Substitutions in a minibinder against 2-amino-4-hydroxy-6-hydroxymethyldihydropteridine pyrophosphokinase

The target was 2-amino-4-hydroxy-6-hydroxymethyldihydropteridine pyrophosphokinase from Weeksellaceae.

Target sequence: MSQHEATLLLGSNLGDRKINIEVALRRIETEVGVIIEKTDLIITDPVEFDSNNFFCNIAVLIKTQYSPKKLLNLLKTIEREMGRAKDTLIAGGYQDRIIDIDIVLYNGLRFYCKDLEIPHQKHMYERDFSRRLLDALIKHKKQ

Starting binder sequence: DDEEEEKELYEALKNSESFKELKRKIGAEEANKFLKLLIKFIFEDPSEEEFKELMEIIDKNKDPVRALRADKNGDIVAFFSRIQ

Computed backbone of the complex, before any changes:
Amino acid sequence: MSQHEATLLLGSNLGDRKINIEVALRRIETEVGVIIEKTDLIITDPVEFDSNNFFCNIAVLIKTQYSPKKLLNLLKTIEREMGRAKDTLIAGGYQDRIIDIDIVLYNGLRFYCKDLEIPHQKHMYERDFSRRLLDALIKHKKQ
Amino acid sequence: DDEEEEKELYEALKNSESFKELKRKIGAEEANKFLKLLIKFIFEDPSEEEFKELMEIIDKNKDPVRALRADKNGDIVAFFSRIQ
């Protein structure tokens, strides 16, 4: 059975943000794969998301048997079942999220298909907090 | 759904100019095998042997493989390579 290495980035800016992330990590370990490494949680300035709420963010390295699209679908199911903020439709683009789970890296590969781009462009190239988390994750993996 | 997206991507890649170029560079048999393995990797769960075979083709043919693209009305773009 294939084992793939994926880097995920999680964020939450609604409710108990730390608990939301902890619940999502537990579901990932139950339903998706094994968490090999994780960063500390950080608090992210809402200005990067055009939001009134701070985000808590974490990066994790997992091993999973699932292909990129199956992995995406499983993560989307976790997001949907934990809920999404309804304020997105009312606020006209403003997004508050109980949980957001993004695939950033997968097996050291670069590819793009509908609804999935790896590496994740914004986390890799546009968001300072994401680069800090990804760099921290790499240092933890190194012996 | 994913079955329909899988079929659309397969057809878009198979009919692309970059796939025609891939066939010229690595041969039709290897190019067709690569396409099937690639689609299986994206949407399904390849065996350990199938994944090894896919990665071997990518590693052996880095430039032709990374040039592979599908673009139909801007909706489907696919390419595949190792990150440098």

Every structure and every statement about binding below came from prediction, not measurement.

The first mutant was E5K/F43L/V77A. In the starting binder, E5 formed a salt bridge with target K69, F43 lay against that lysine, and V77 touched target Y112. The substitutions were predicted to diminish affinity greatly. Binder A77 still reached the tyrosine, but K5 and L43 made no lasting contact and the binder shifted. Losing both contacts with the lysine was a likely cause.

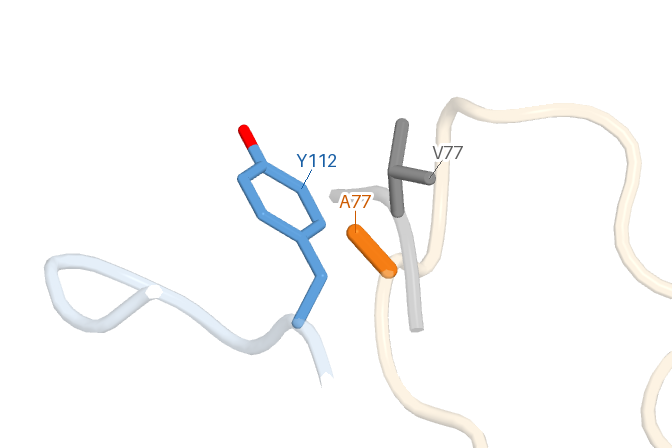
V77A beside target Y112, with the old side chain in gray, the new in orange and target residues in blue. These views use one predicted model apiece and draw its polar contacts as dashes; a bond that most other predictions lack is treated as absent in the text.

N73K/A78G/I83L altered binder N73, which had no stable contact, A78, which grazed target Y112, and I83, which lay against target G108, L109, R110 and P119. Grafting it onto the starting binder improved the predicted grip, and this mutant became the working design. Binder L83 kept most of the packing, while G78 gained a backbone hydrogen bond with target Y112. Glycine's flexibility may have eased pairing with the target strand.

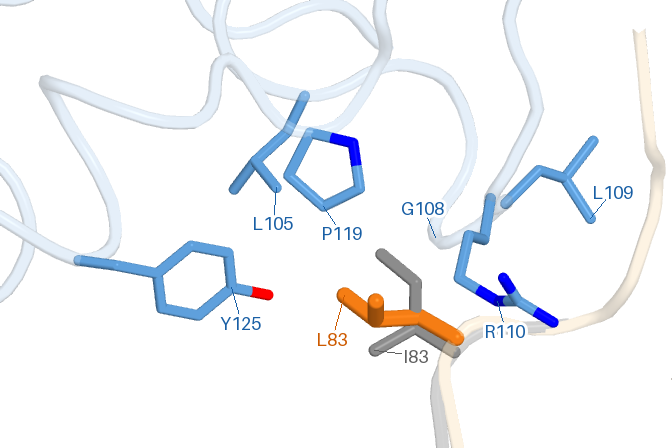
I83L among target G108, L109, R110 and P119.

F43L/R82H/L83R replaced binder F43, on target K69, together with R82 and L83, both near target G108 and R110. With it, the modelled binder bound far less tightly. The pose moved, and binder H82 and R83 disengaged, although L43 still touched the lysine. Arginine was probably a poor match for the site that leucine had filled.

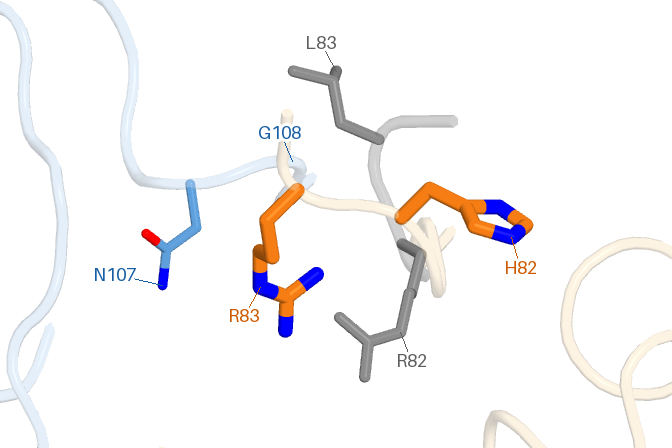
L83R and R82H near target N107 and G108, with the old binder laid onto the new pose.

I42Q/F43R/S81Q changed binder I42 and S81, whose backbones bonded to target S67 and K69 and to target R110, respectively, and F43, on target K69. Computed affinity fell sharply. No reliable binding arrangement emerged, so contacts could not be assessed. Two polar replacements in a hydrophobic stretch, one bringing positive charge toward a lysine, were plausible causes.

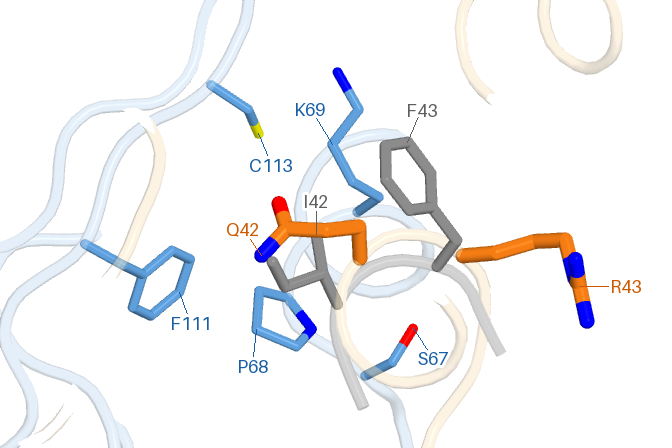
I42Q and F43R laid onto the earlier pose, near target S67, K69 and F111.

E48K/F79H/L83P affected binder E48, on target S2, F79, on target R110 and Y112, and L83, bonded to the backbone of target G108. Adding it to the working design greatly loosened the predicted grip. Binder K48 and H79 retained their partners, but the backbone bonds at positions 78 and 83 disappeared. Proline lacks an amide hydrogen and probably disrupted the strand pairing.

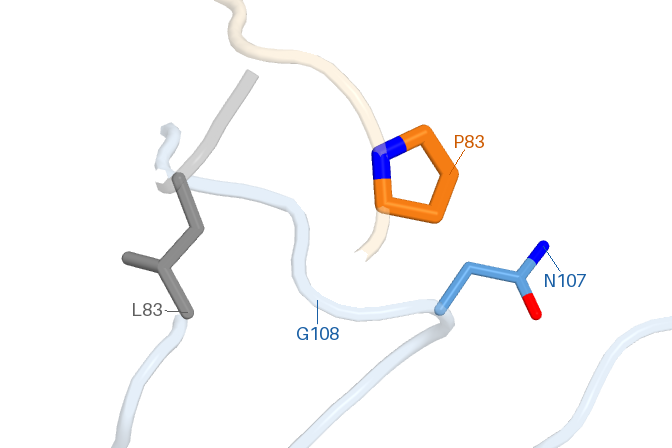
L83P near target N107 and G108, with the old binder laid onto the new pose.

E5D/I42A/R69E shortened binder E5 and I42, both partners of target K69, and reversed the charge of the noncontacting R69. This mutant was expected to bind much less tightly. Binder D5 formed a salt bridge with target K114 instead. Binder A42 kept its backbone bonds and touched target F111, which binder F41 no longer reached. Either the redirected charge or the altered packing could have been responsible.

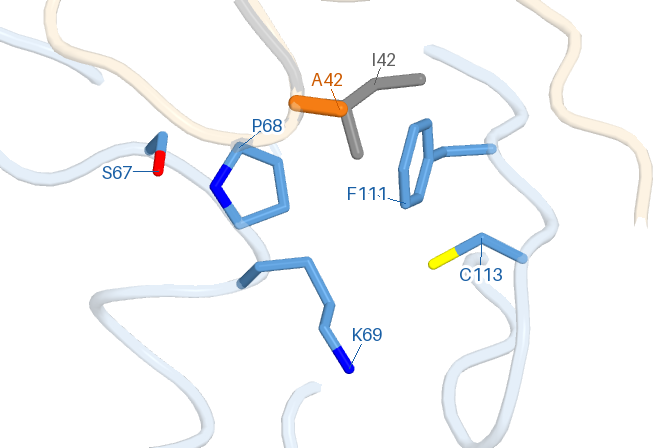
I42A near target S67, P68, K69 and F111.

In L9F/E44Q/F51N, the replaced residues had respectively brushed target C113, bonded through the backbone to target S67, and rested on target H4. The set seemed to diminish modelled affinity severely. Binder F9 packed against the cysteine and Q44 kept its bond, but N51 scarcely reached the histidine, and D45 lost its hydrogen bond to the target S67 backbone. These losses may have outweighed the added packing.

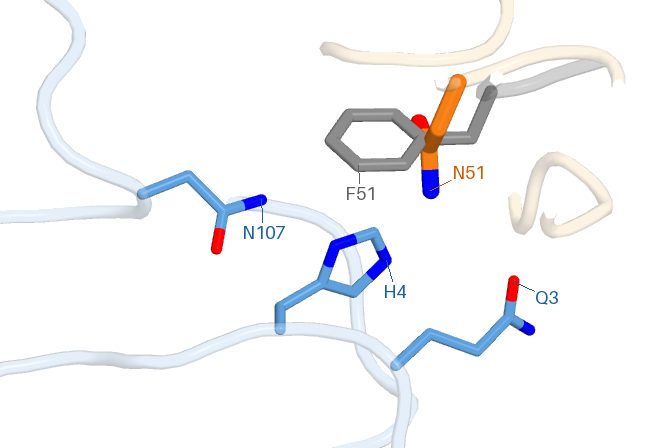
F51N near target Q3, H4 and N107.

F41L/I42D/P46H altered binder F41, nestled among target P68, Y106, L109 and F111, along with I42 and P46, whose backbones bonded to target S67 and S2, respectively. Introducing it weakened the computed grip drastically. The binder could not be placed with confidence. A smaller side chain and a new charge presumably suited this hydrophobic patch poorly.

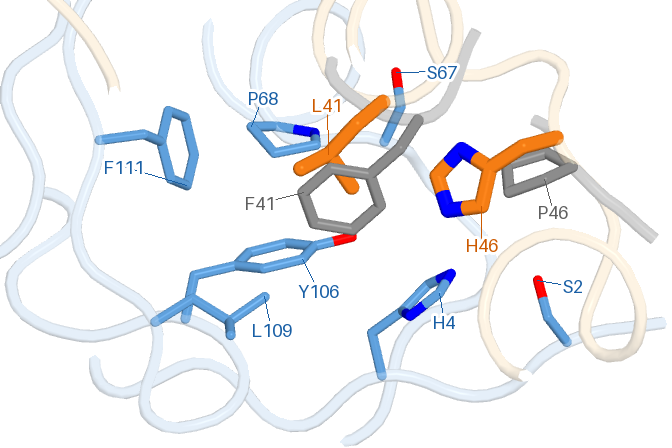
F41L and P46H laid onto the earlier pose, near target S2, P68, Y106, L109 and F111.

E44F/D45N/R69Y replaced binder E44 and D45, both hydrogen-bonded to target S67, and the noncontacting R69. Binder D45 also formed a salt bridge with target K70. The mutant was predicted to bind about as tightly and was not retained. Binder F44 made only glancing contact, while N45 lost the salt bridge, kept the hydrogen bond and packed against target M1 and Y66. The charge at position 45 therefore appeared replaceable.

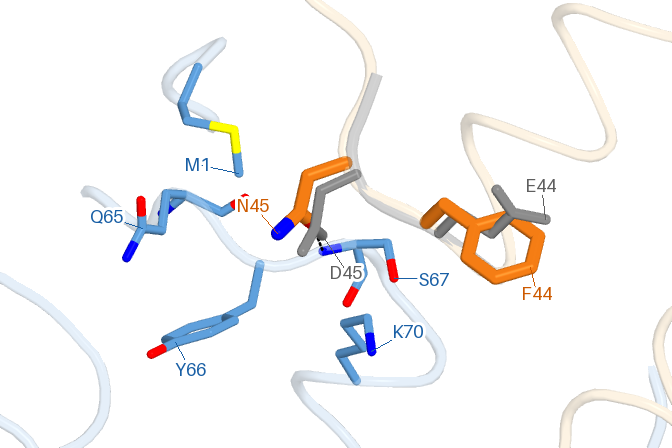
D45N and E44F near target M1, Y66, S67 and K70.

L13I/F51Y/I58V/I76G changed binder F51, on target H4, I76, on target Y112, and two residues without stable target contacts. It enhanced predicted affinity and was carried forward. Binder G76 gave up its contact, whereas Y51 stayed on the histidine and gained a hydrogen bond to target N107. Adding a hydroxyl while keeping the ring plausibly helped, although that substitution was not tested alone.

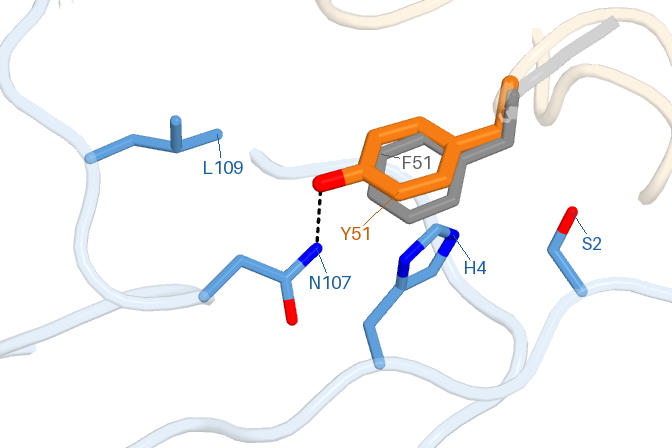
F51Y near target S2, H4, N107 and L109.

L9F/E44M/D45E/K73R involved binder L9 and E44, which by then only skimmed the target, D45, bonded to target S67 and K70, and the noncontacting K73. Grafting it onto the working design markedly loosened the modelled grip. Binder F9 met target C113, M44 bonded through its backbone to target S67, and R73 paired with target E117, but E45 lost both polar bonds. The longer acid may have fitted poorly, and phenylalanine may have been too bulky at position 9.

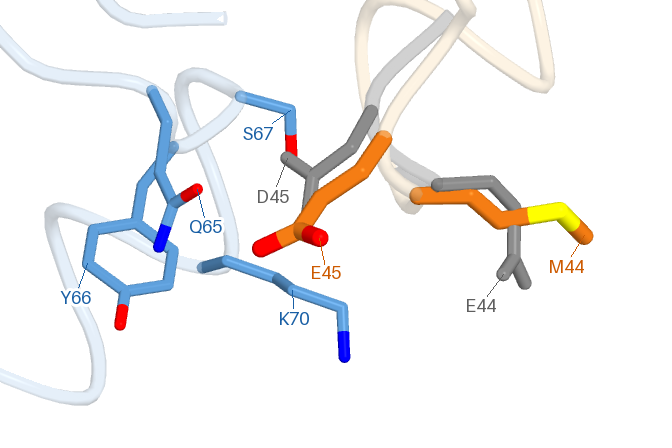
D45E and E44M near target Y66, S67 and K70.

L9N/K73I/F79V replaced binder L9, just touching target C113, the noncontacting K73, and F79, on target Y112. With it, the binder was expected to bind less tightly. Binder V79 packed against target R110 and Y112, while N9 and I73 had no persistent partner. A polar residue at position 9 or a smaller one at 79 may have weakened hydrophobic packing.

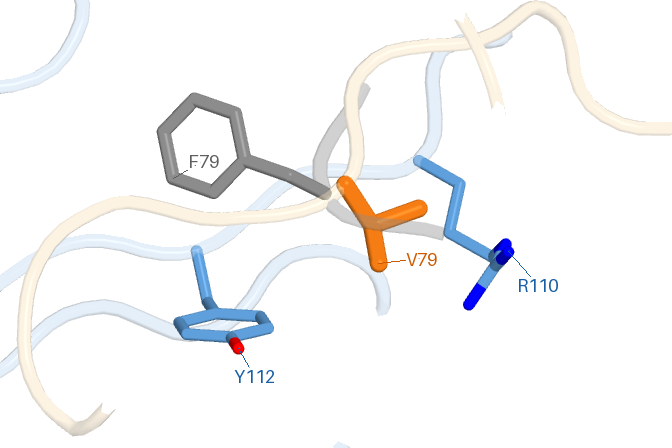
F79V beside target R110 and Y112.

S47T/F79L/S81Q changed binder S47, bonded to target S2, F79, on target Y112, and S81, paired with the target R110 backbone. It seemed to leave computed affinity intact, and the working design was unchanged. Binder T47 lost its bond, L79 still met the tyrosine, and Q81 added packing against the arginine. An aromatic ring was apparently not essential at position 79.

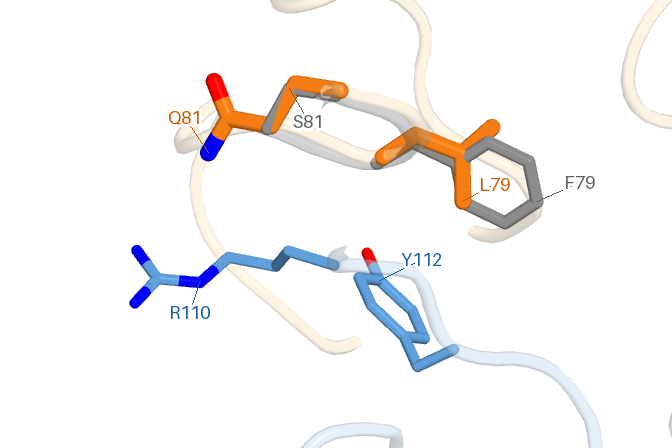
S81Q and F79L beside target R110 and Y112.

E5Q/F43I/E44Q/R66A altered binder E5 and F43, both on target K69, plus E44 and R66, which had little or no contact. Adding it greatly weakened the predicted grip. Binder I43 and Q44 made backbone bonds to target S67, but neither Q5 nor I43 engaged the lysine, and binder D2 lost its bond to target N73. As in the first mutant, the contacts around target K69 appeared to matter.

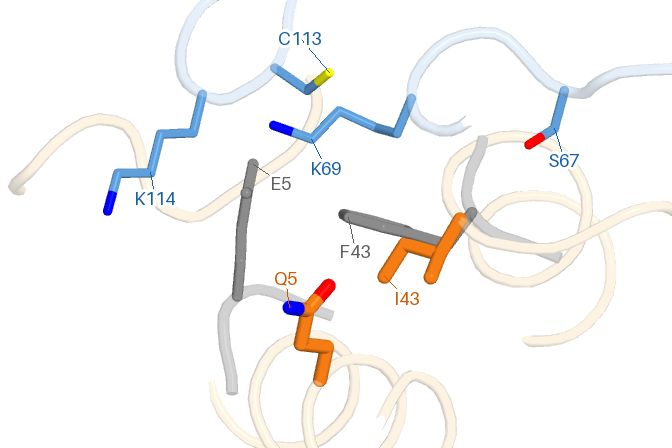
F43I and E5Q near target S67, K69, C113 and K114.

K73D/S81M/R82Y replaced the binder's noncontacting K73, its S81, bonded to target R110, and its R82, which grazed target G108 to R110. The modelled binder bound far less tightly. Binder M81 kept the backbone bond and added packing, while D73 and Y82 made no stable contact. These small differences did not explain the decline.

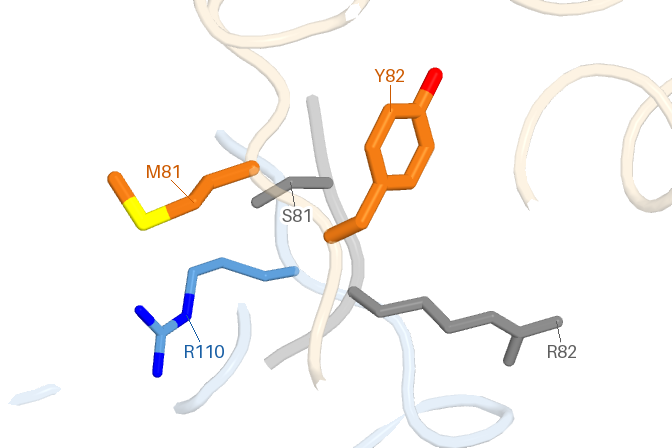
S81M and R82Y near target R110, with the old binder laid onto the new pose.

L9M/I39V/S81Q changed binder L9, at the edge of target C113, the noncontacting I39, and S81, bonded to target R110. It was predicted to enhance affinity and gave the new working design. Binder M9 packed against the cysteine, Q81 against the arginine, and I42 against target K69 and F111, although E5 released target K114. Because S81Q had also appeared in a neutral mutant, the flexible methionine or repacking around binder V39 may have contributed more.

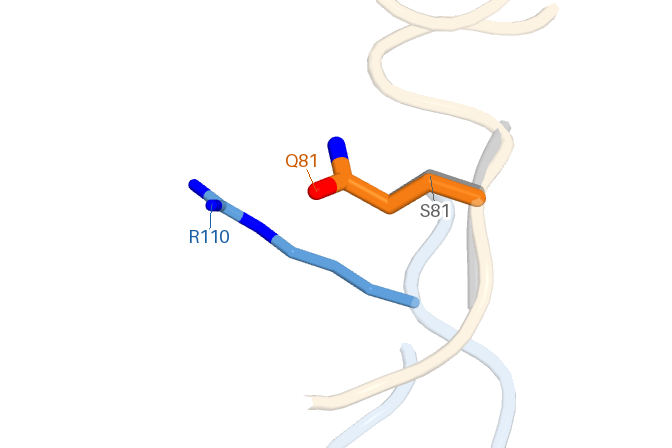
S81Q beside target R110.

E29K/S47T/D63K reversed two binder charges without lasting target contacts and replaced S47, bonded to target S2. Grafting it onto the working design loosened the computed grip. Binder T47 and E48 lost their bonds to that serine, and binder A70 left target Y112. Since S47T had been tolerated earlier, the charge reversals may have acted indirectly.

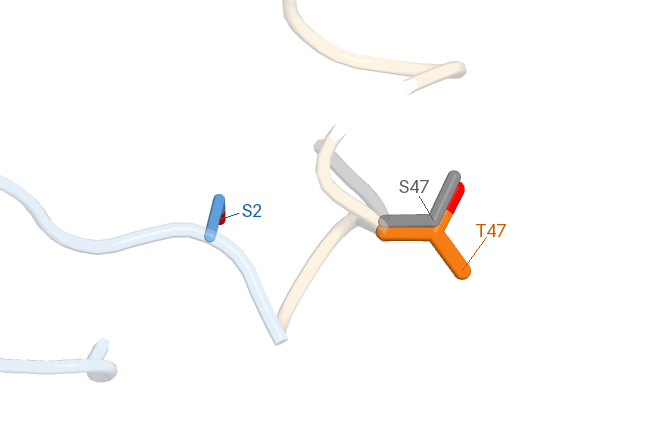
S47T beside target S2.

The best design combined N73K/A78G/I83L, L13I/F51Y/I58V/I76G and L9M/I39V/S81Q. Its interface was modelled with confidence, and its predicted binding was far better than that of the starting binder.

Final binder sequence: DDEEEEKEMYEAIKNSESFKELKRKIGAEEANKFLKLLVKFIFEDPSEEEYKELMEIVDKNKDPVRALRADKKGDGVGFFQRLQ

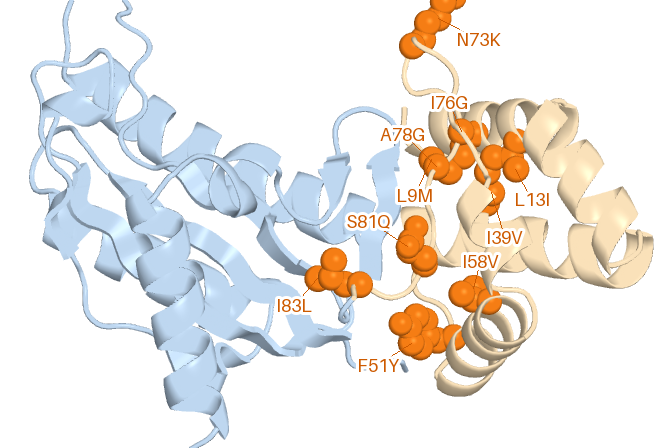
The final complex, with the target in pale blue, the binder in pale orange and side chains that differ from the start as orange spheres.

Although substitutions were always made in groups, the predictions favored a recognizable interface. At its center were hydrophobic binder F41, I42 and F43, covering target P68, K69, Y106, L109 and F111. Nearby, they favored a short polar residue at binder position 45 to bond with the target S67 backbone, tyrosine at 51 for target H4 and N107, and methionine at 9 for target C113. Binder G78, Q81 and L83 paired through their backbones with target Y112, R110 and G108, supported by hydrophobic side chains at 79 and 80.

The predictions disfavored mutants with smaller or polar residues at binder positions 41 to 43, phenylalanine or asparagine at 9, or proline or arginine at 83. They also favored keeping binder E5 and R82, since every mutant replacing either fared far worse, even though neither was a firm contact in the final model.